Edits to a minibinder against a Mycobacteriales nitroreductase

The target was a nitroreductase from Mycobacteriales.

Target sequence: MSIWQWYQRKVNERTVKRIRNKSGTMWGMDMVILRTKGRKSGRQRETPLSWFAHDNGWLVVASVGGKGNPDWYANLAAHPDSVTVERHGGQPVPVTPVVLTGPEREAAWDAVVSAQPRYAKYQKKATREYPLVKLVSA

Starting binder sequence: GISRKELRKILTAMLKVFKKELKKIEKSGDDSKEAKKMIKLLKKQIKKTKKLLKKIDTADLEDLIDASLDISAFAIVHLGMTIEDLIIEANQ

All structures, and all verdicts on whether binding rose, fell or held steady, were computed rather than measured.

1. The first trial applied I2W+S72F+I83Q to the starting binder, the initial reference. Binder Ile2, in a loop, lay against target Ile3, Trp6 and Tyr7. Ser72 in helix 3 hydrogen-bonded to target Tyr7, and Ile83 in helix 4 touched target Trp4, Tyr7 and Gln8. The variant was predicted to bind much more weakly. Trp2 kept the old partners and Phe72 reached target Trp4, while Gln83 bonded to that residue's backbone but left Tyr7 and Gln8. Crowding at 72 or polarity at 83 may have disturbed the fit to this aromatic patch.

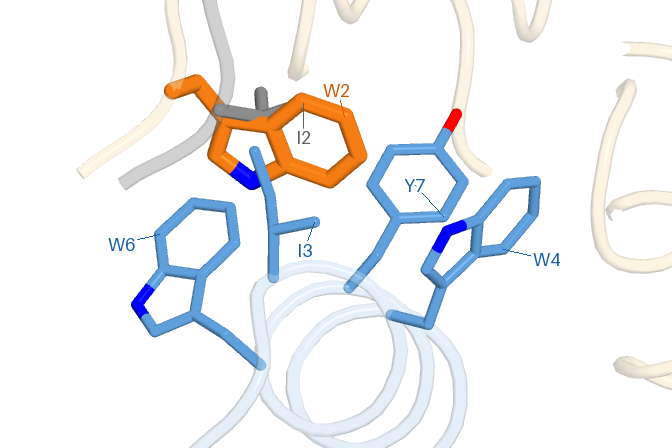
I2W beside target Ile3, Trp4, Trp6 and Tyr7, with the old side chain gray, the new one orange and target residues blue. Only one of the repeated predictions is pictured each time, with dashes for its possible hydrogen bonds; a bond that most other predictions lack is treated as absent in the text.

2. In I2V+I10E+D70L, the loop edit accompanied changes to Ile10 in helix 1, which rested on target Trp4 and Tyr7, and Asp70 in helix 3, which formed salt bridges with target Arg14 and Arg18. This was a far poorer predicted binder. It could not be placed reliably on the target, so its contacts were unknown. A charge among aromatic rings and the removal of an arginine partner were both plausible costs.

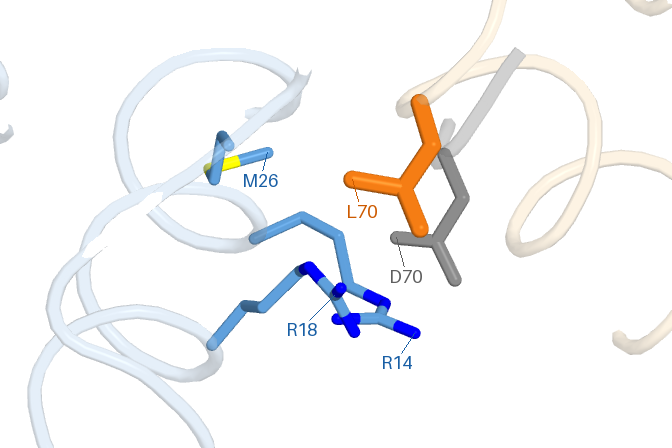
D70L with target Arg14, Arg18 and Met26.

3. The edits D66T+S68F+D70L+V77A all fell in binder helix 3. Asp66 and Asp70 paired with target arginines, Ser68 hydrogen-bonded to target Tyr7, and Val77 nestled among target Trp27, Met29 and Met31. The modelled interface deteriorated severely, and no dependable arrangement of the complex emerged. Losing two acidic groups may have mattered, although the four effects could not be separated.

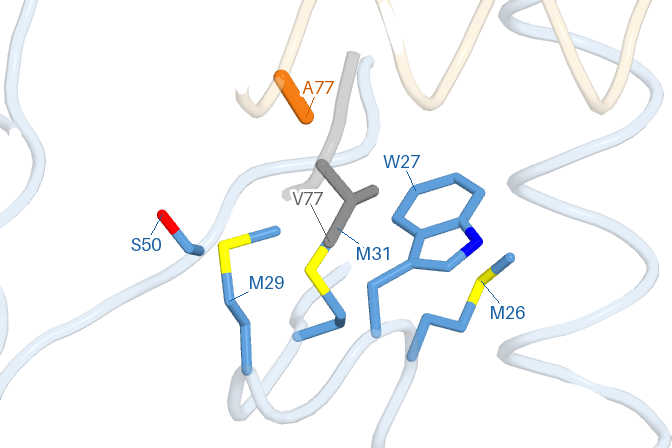
V77A among target Met26, Trp27, Met29 and Met31.

4. F74E+G80A+I83T replaced the binder's Phe74, which lay in helix 3 against target Trp27, loop residue Gly80, which had no steady partner, and Ile83, beside target Trp4, Tyr7 and Gln8. Predicted binding was about the same, and the reference was kept. The binder shifted: Glu74 grazed target Arg18, the Ala80 backbone bonded to target Ser50 and Arg118, and Thr83 bonded to target Asn12. These hydrogen bonds may have offset the lost aromatic contacts.

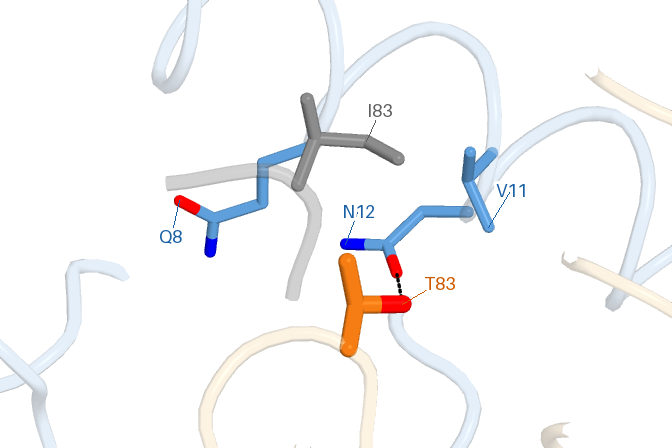
I83T near target Gln8, Val11 and Asn12, with the old binder laid onto the new pose.

5. Next came G1M+D70W+L79V+I83Y. Binder Gly1 only brushed target Ile3 and Trp6, as Leu79 in helix 3 did target Tyr122, whereas Asp70 held two target arginines and Ile83 met the aromatic patch. The design was predicted to bind more weakly. Met1 gained contact with target Trp6, and Val79 changed little. Trp70 lay along target Arg14, Arg18 and Met26, while Tyr83 lost target Trp4 and Tyr7. The added surface apparently did not repay the lost salt bridges and packing.

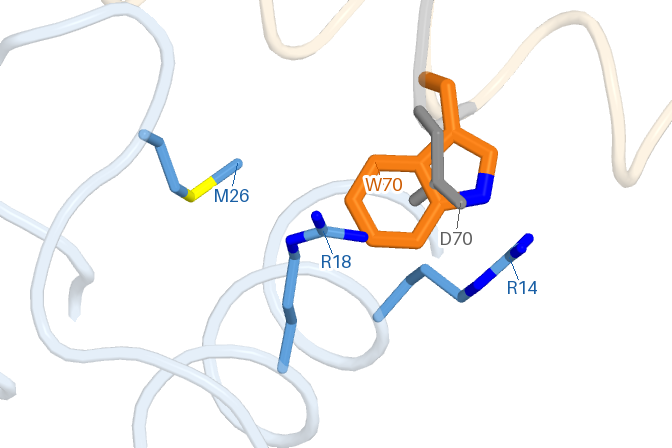
D70W with target Arg14, Arg18 and Met26.

6. E6D+I83L shortened binder Glu6, which reached from helix 1 to target Ile3 and Trp4, and moved the branch point of Ile83, next to target Trp4, Tyr7 and Gln8. The modelled interface deteriorated. Asp6 scarcely reached its partners, Leu83 lost target Trp4 and the backbone bond to Gln8, and binder Ser68 lost a bond to target Tyr7. Since charge and hydrophobicity were conserved, reach and shape probably made the difference.

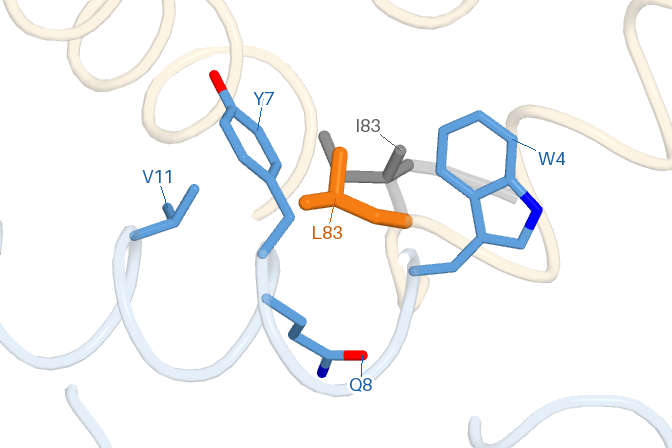
I83L beside target Trp4, Tyr7, Gln8 and Val11.

7. Of the binder residues changed in A13V+L69I+G80A, only Leu69 in helix 3 had steady contacts, with target Tyr7, Lys10, Val11 and Arg14. The result was an equivalent predicted binder, and the reference stood. Ile69 kept all those partners but Lys10, Ala80 touched target Tyr122, and Val13 in helix 1 remained out of contact. A similarly sized hydrophobic residue seemed acceptable at 69.

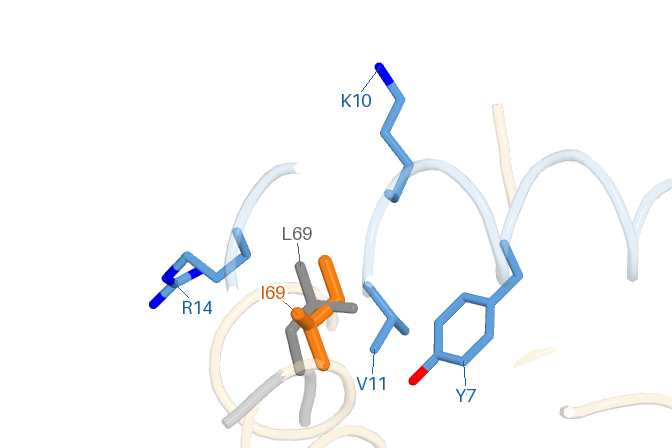
L69I with target Tyr7, Lys10, Val11 and Arg14.

8. V77I+L79E altered the end of binder helix 3, where Val77 sat among target Trp27, Met29 and Met31 and Leu79 skimmed target Tyr122. The variant was predicted to bind more tightly and became the reference. Both positions kept the same partners, so the contacts did not explain the gain. Isoleucine's extra carbon may have filled the methionine-rich site more fully.

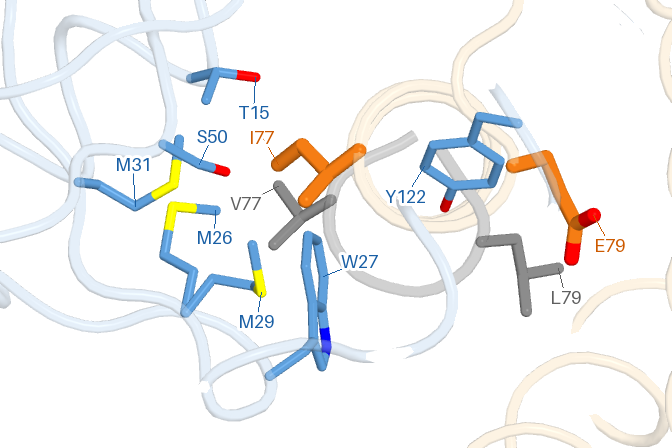
V77I+L79E with target Trp27, Met29, Met31 and Tyr122.

9. E34N+S72A+H78Q+E79L included a return to leucine at 79, where glutamate had hardly met target Tyr122. Binder Glu34 in helix 2 had no steady contact, Ser72 bonded to target Tyr7, and His78 in helix 3 engaged target Trp27, Met29, Arg118 and Tyr122. The modelled interface improved, and all four edits were carried forward. Ala72 touched target Tyr7 and Val11 without the hydrogen bond, Gln78 bonded to target Trp27, Arg118 and Tyr122, and Asn34 grazed target Ala115 and Pro117. Binder Met38, Ile76 and Ile77 gained target Arg118, Val64 and Met26, respectively, suggesting closer seating overall.

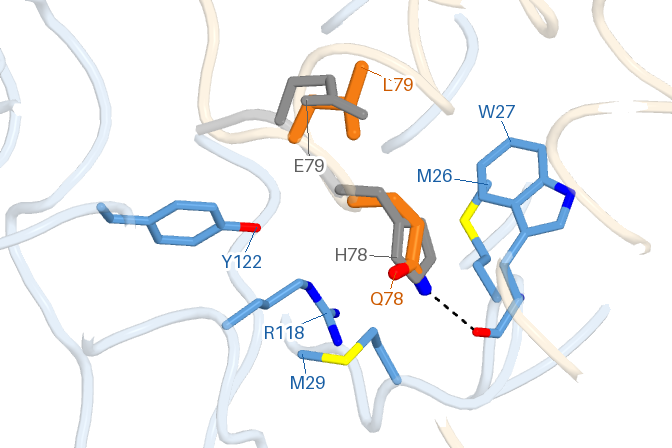
H78Q+E79L near target Trp27, Met29, Arg118 and Tyr122.

10. F74E+Q78H+I83T changed two binder residues adjoining target Trp27, Phe74 and Gln78, along with Ile83 at the target's Trp4 and Tyr7. A much poorer predicted binder resulted. In a shifted pose, Glu74 paired with target Arg18 and Thr83 bonded to target Asn12, but His78 barely reached target Trp27 and binder Ala73 lost it. F74E and I83T had been tolerated alongside G80A in trial 4, so their effect probably depended on the surrounding sequence.

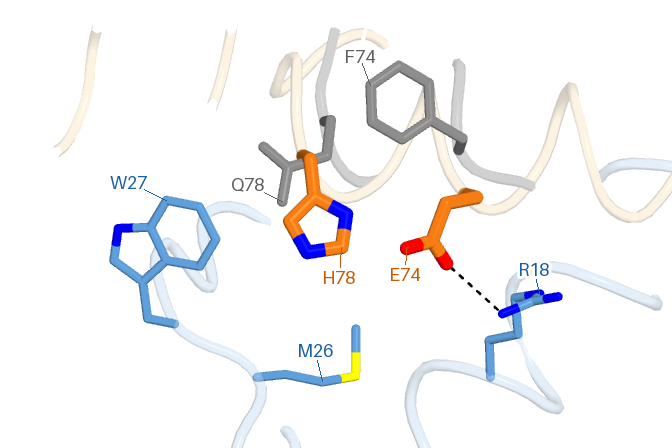
Q78H+F74E near target Arg18, Met26 and Trp27, with the old binder laid onto the new pose.

11. K24E+I76M+Q78M reversed the charge of binder Lys24, in helix 1 near target Lys125. In helix 3, Ile76 had touched target Gln8, Val11 and Val64, and Gln78 had bonded to target Trp27, Arg118 and Tyr122. This design was predicted to bind more tightly and replaced the reference. Glu24 formed salt bridges with target Lys121 and Lys125, and binder Glu21 also paired with Lys121. Met76 retained only target Val64, while Met78 lay against target Trp27, Met29 and Arg118 with its backbone bonds intact. Turning repulsion into attraction was a likely contribution, though it was not tested alone.

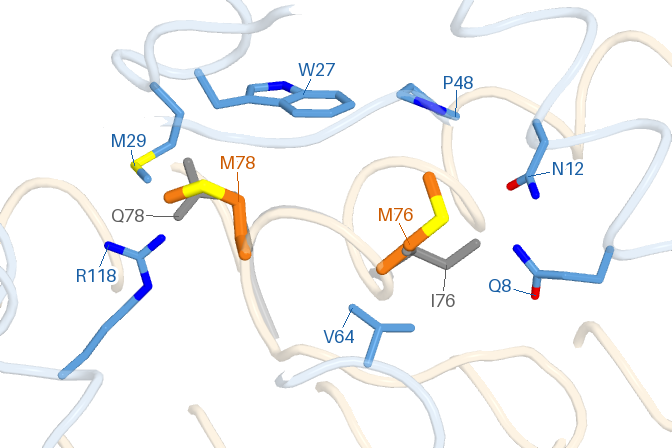
Q78M+I76M with target Gln8, Trp27, Met29, Val64 and Arg118.

12. Before E6L+F74K+G80L, binder Glu6 touched target Ile3 and Trp4, Phe74 touched target Trp27, and Gly80 skirted the target loop from Ser63 to Gly65. With these edits the modelled interface deteriorated. Leu6 and Lys74 kept the old partners and Leu80 reached target Gln116, Arg118 and Tyr119, but binder Met38, Ala73 and Met78 each lost a contact. Bulk at 80 may have displaced them, and a lysine near the target's arginines may have been unfavorable.

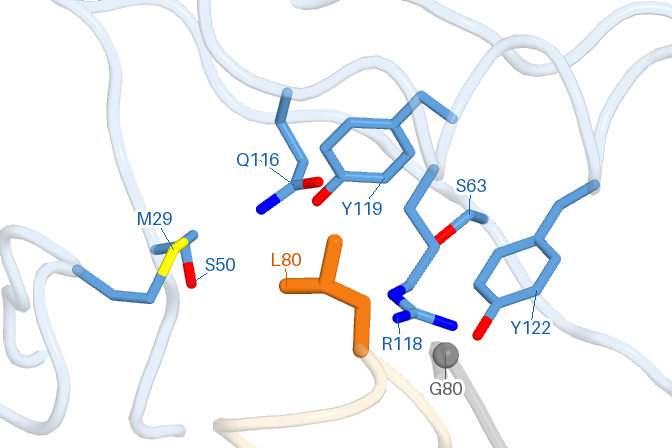
G80L with target Ser63, Gln116, Arg118 and Tyr119.

13. D66W+S68L+L79I+T82L involved binder Asp66, paired with target Arg14; Ser68, bonded to target Tyr7; Leu79, at the edge of target Tyr122; and loop residue Thr82, against target Gln8. Predicted binding held roughly steady, and the edits were not adopted. Trp66 lay on target Arg14, Leu68 lost steady contact, Ile79 stayed marginal and Leu82 added target Val64. The polar bonds at 66 and 68 seemed dispensable, or else new packing compensated.

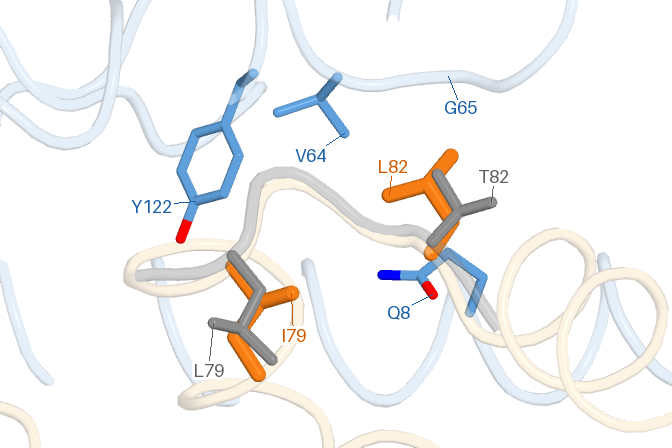
T82L+L79I near target Gln8, Val64, Gly65 and Tyr122.

14. M78H+G80A+I88E replaced binder Met78, against target Trp27, Met29 and Arg118, together with the lightly engaged Gly80 and Ile88 of helix 4, which had no steady partner. The variant was predicted to bind about equally well, leaving the reference in place. His78 bonded to the backbone of target Trp27, Ala80 made a backbone bond with target Gly65, and Glu88 paired with target Lys67. Polar groups must shed water to pair, which may explain why these bonds brought no net gain.

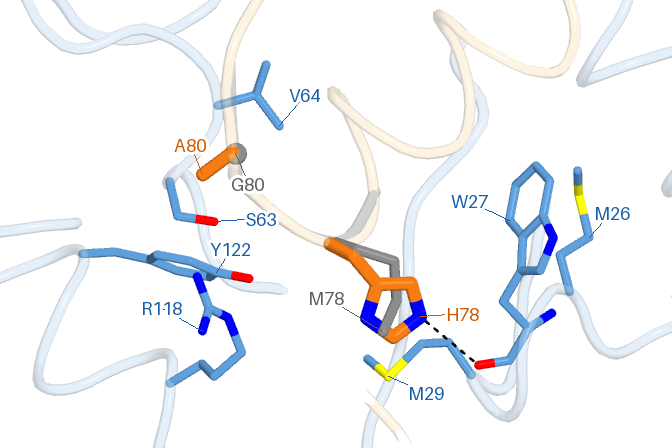
M78H+G80A with target Trp27, Met29, Val64, Arg118 and Tyr122.

15. L69D+M78Q+D85S affected binder Leu69, spanning target Tyr7, Lys10, Val11 and Arg14; Met78, beside target Trp27; and Asp85 in helix 4, bonded to the backbone of target Gly65 and Gly66. It gave a poorer predicted binder. Asp69 retained only target Arg14, which lost its salt bridge to binder Asp70, and Ser85 hardly reached the glycines. Gln78 made bonds like those in trial 9, making the losses at 69 and 85 the likelier causes.

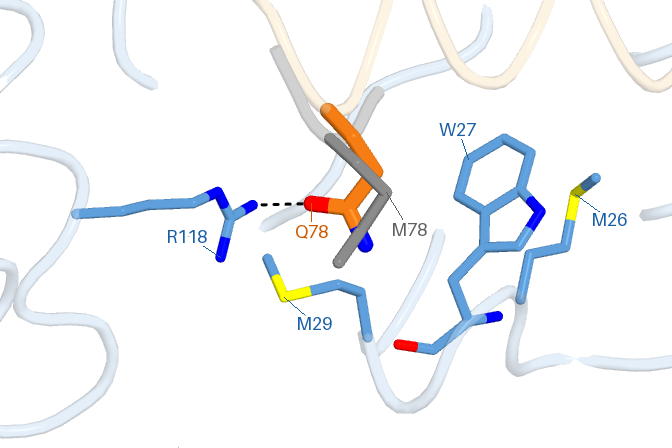
M78Q beside target Met26, Trp27, Met29 and Arg118.

16. L69V+A73L shrank binder Leu69, on the target helix bearing Tyr7 and Val11, and enlarged Ala73, a turn further along helix 3 against target Trp27. The design was predicted to bind far more weakly. Val69 lost target Lys10, Leu73 added target Thr15, and binder Ala72 lost target Val11. Because losing Lys10 had been tolerated in trial 7, wedging by Leu73 was a plausible cause, although valine's shorter reach could have contributed.

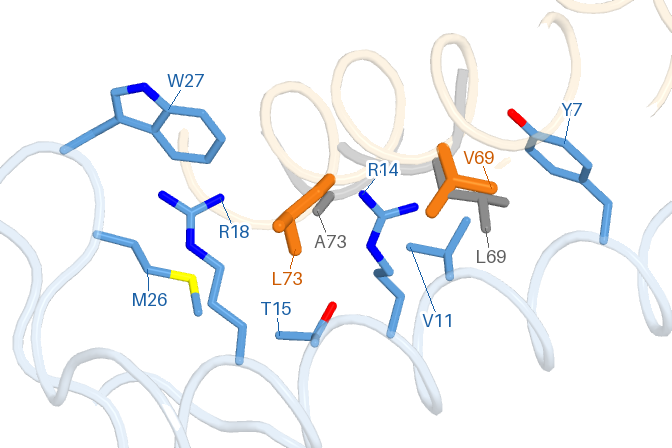
L69V+A73L with target Tyr7, Val11, Arg14, Thr15 and Trp27.

17. D70E+F74L lengthened the binder aspartate that bridged target Arg14 and Arg18 and replaced the ring lying against target Trp27. The modelled interface deteriorated sharply. Glu70 paired only with target Arg18 and touched Trp27, which Leu74 also contacted. Charge alone may not have sufficed to hold both arginines, and leucine may have matched the flat indole less well than phenylalanine had.

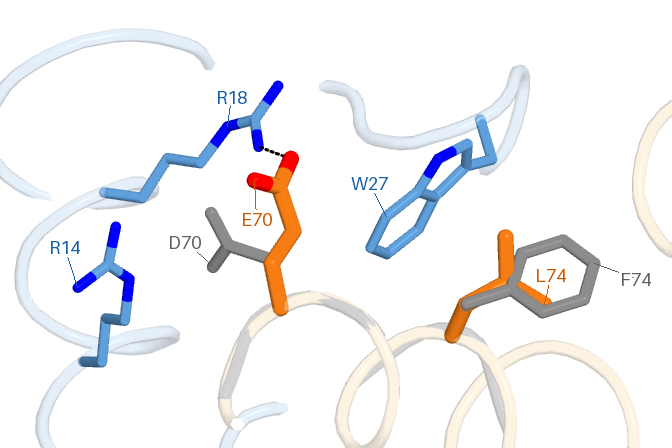
D70E+F74L with target Arg14, Arg18 and Trp27.

18. F74Y+M76G+M78F+G80F changed binder Phe74 and Met78, both on target Trp27, and Met76 and Gly80, both near target Val64. The variant was predicted to bind more weakly. Tyr74 kept its partner and Phe80 reached target Tyr119 and Tyr122, but Gly76 had no steady contact and Phe78 only skimmed its site, without the backbone bonds. Rigid rings at 78 and 80, or a helix-loosening glycine at 76, may have unseated the end of helix 3.

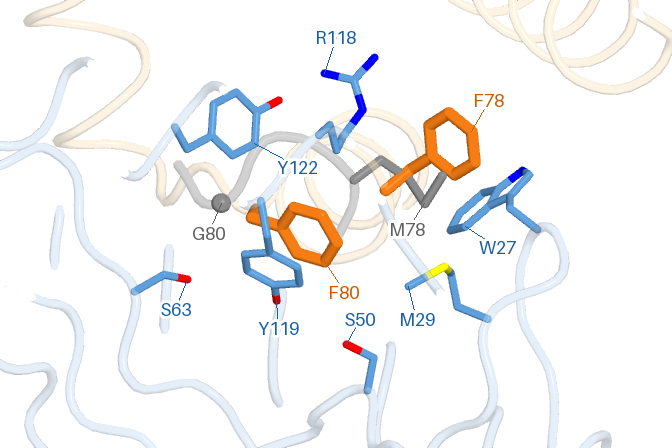
M78F+G80F near target Trp27, Met29, Arg118, Tyr119 and Tyr122.

The best design was the reference established in trial 11. It differed from the start by K24E+E34N+S72A+I76M+V77I+H78M and was a far better predicted binder, with a confidently modelled interface.

Final binder sequence: GISRKELRKILTAMLKVFKKELKEIEKSGDDSKNAKKMIKLLKKQIKKTKKLLKKIDTADLEDLIDASLDIAAFAMIMLGMTIEDLIIEANQ

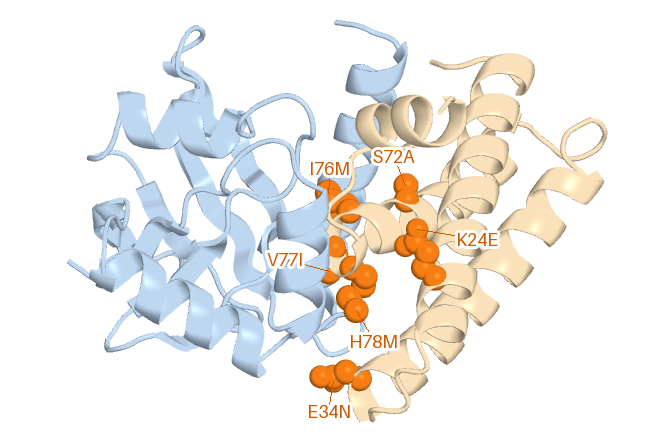
The final complex, with the target pale blue, the binder pale orange and side chains that differ from the start as orange spheres.

The predictions favored a closely fitted hydrophobic face flanked by acidic residues, although edits always came in groups and each positional preference was an inference. Binder Ile2, Ile10, Leu69 and Ile83 covered the target helix bearing Trp4, Tyr7 and Val11, with small residues at 72 and 73. Around target Trp27 and its neighboring methionines, the favored binder residues were phenylalanine at 74, isoleucine at 77 and methionine at 78, where glutamine or histidine could also serve in some combinations. Aspartate at binder position 70 suited target Arg14 and Arg18, glutamates at 21 and 24 suited target Lys121 and Lys125, and aspartate at 85 held the target's glycine loop.

The predictions disfavored combinations that replaced binder Asp70, even with glutamate, put a charge at 10 or 69, or placed large side chains at 72, 73 or 80. Most combinations that replaced Phe74 or Ile83 also fared worse, whereas positions 66, 79, 82 and 88 appeared more permissive.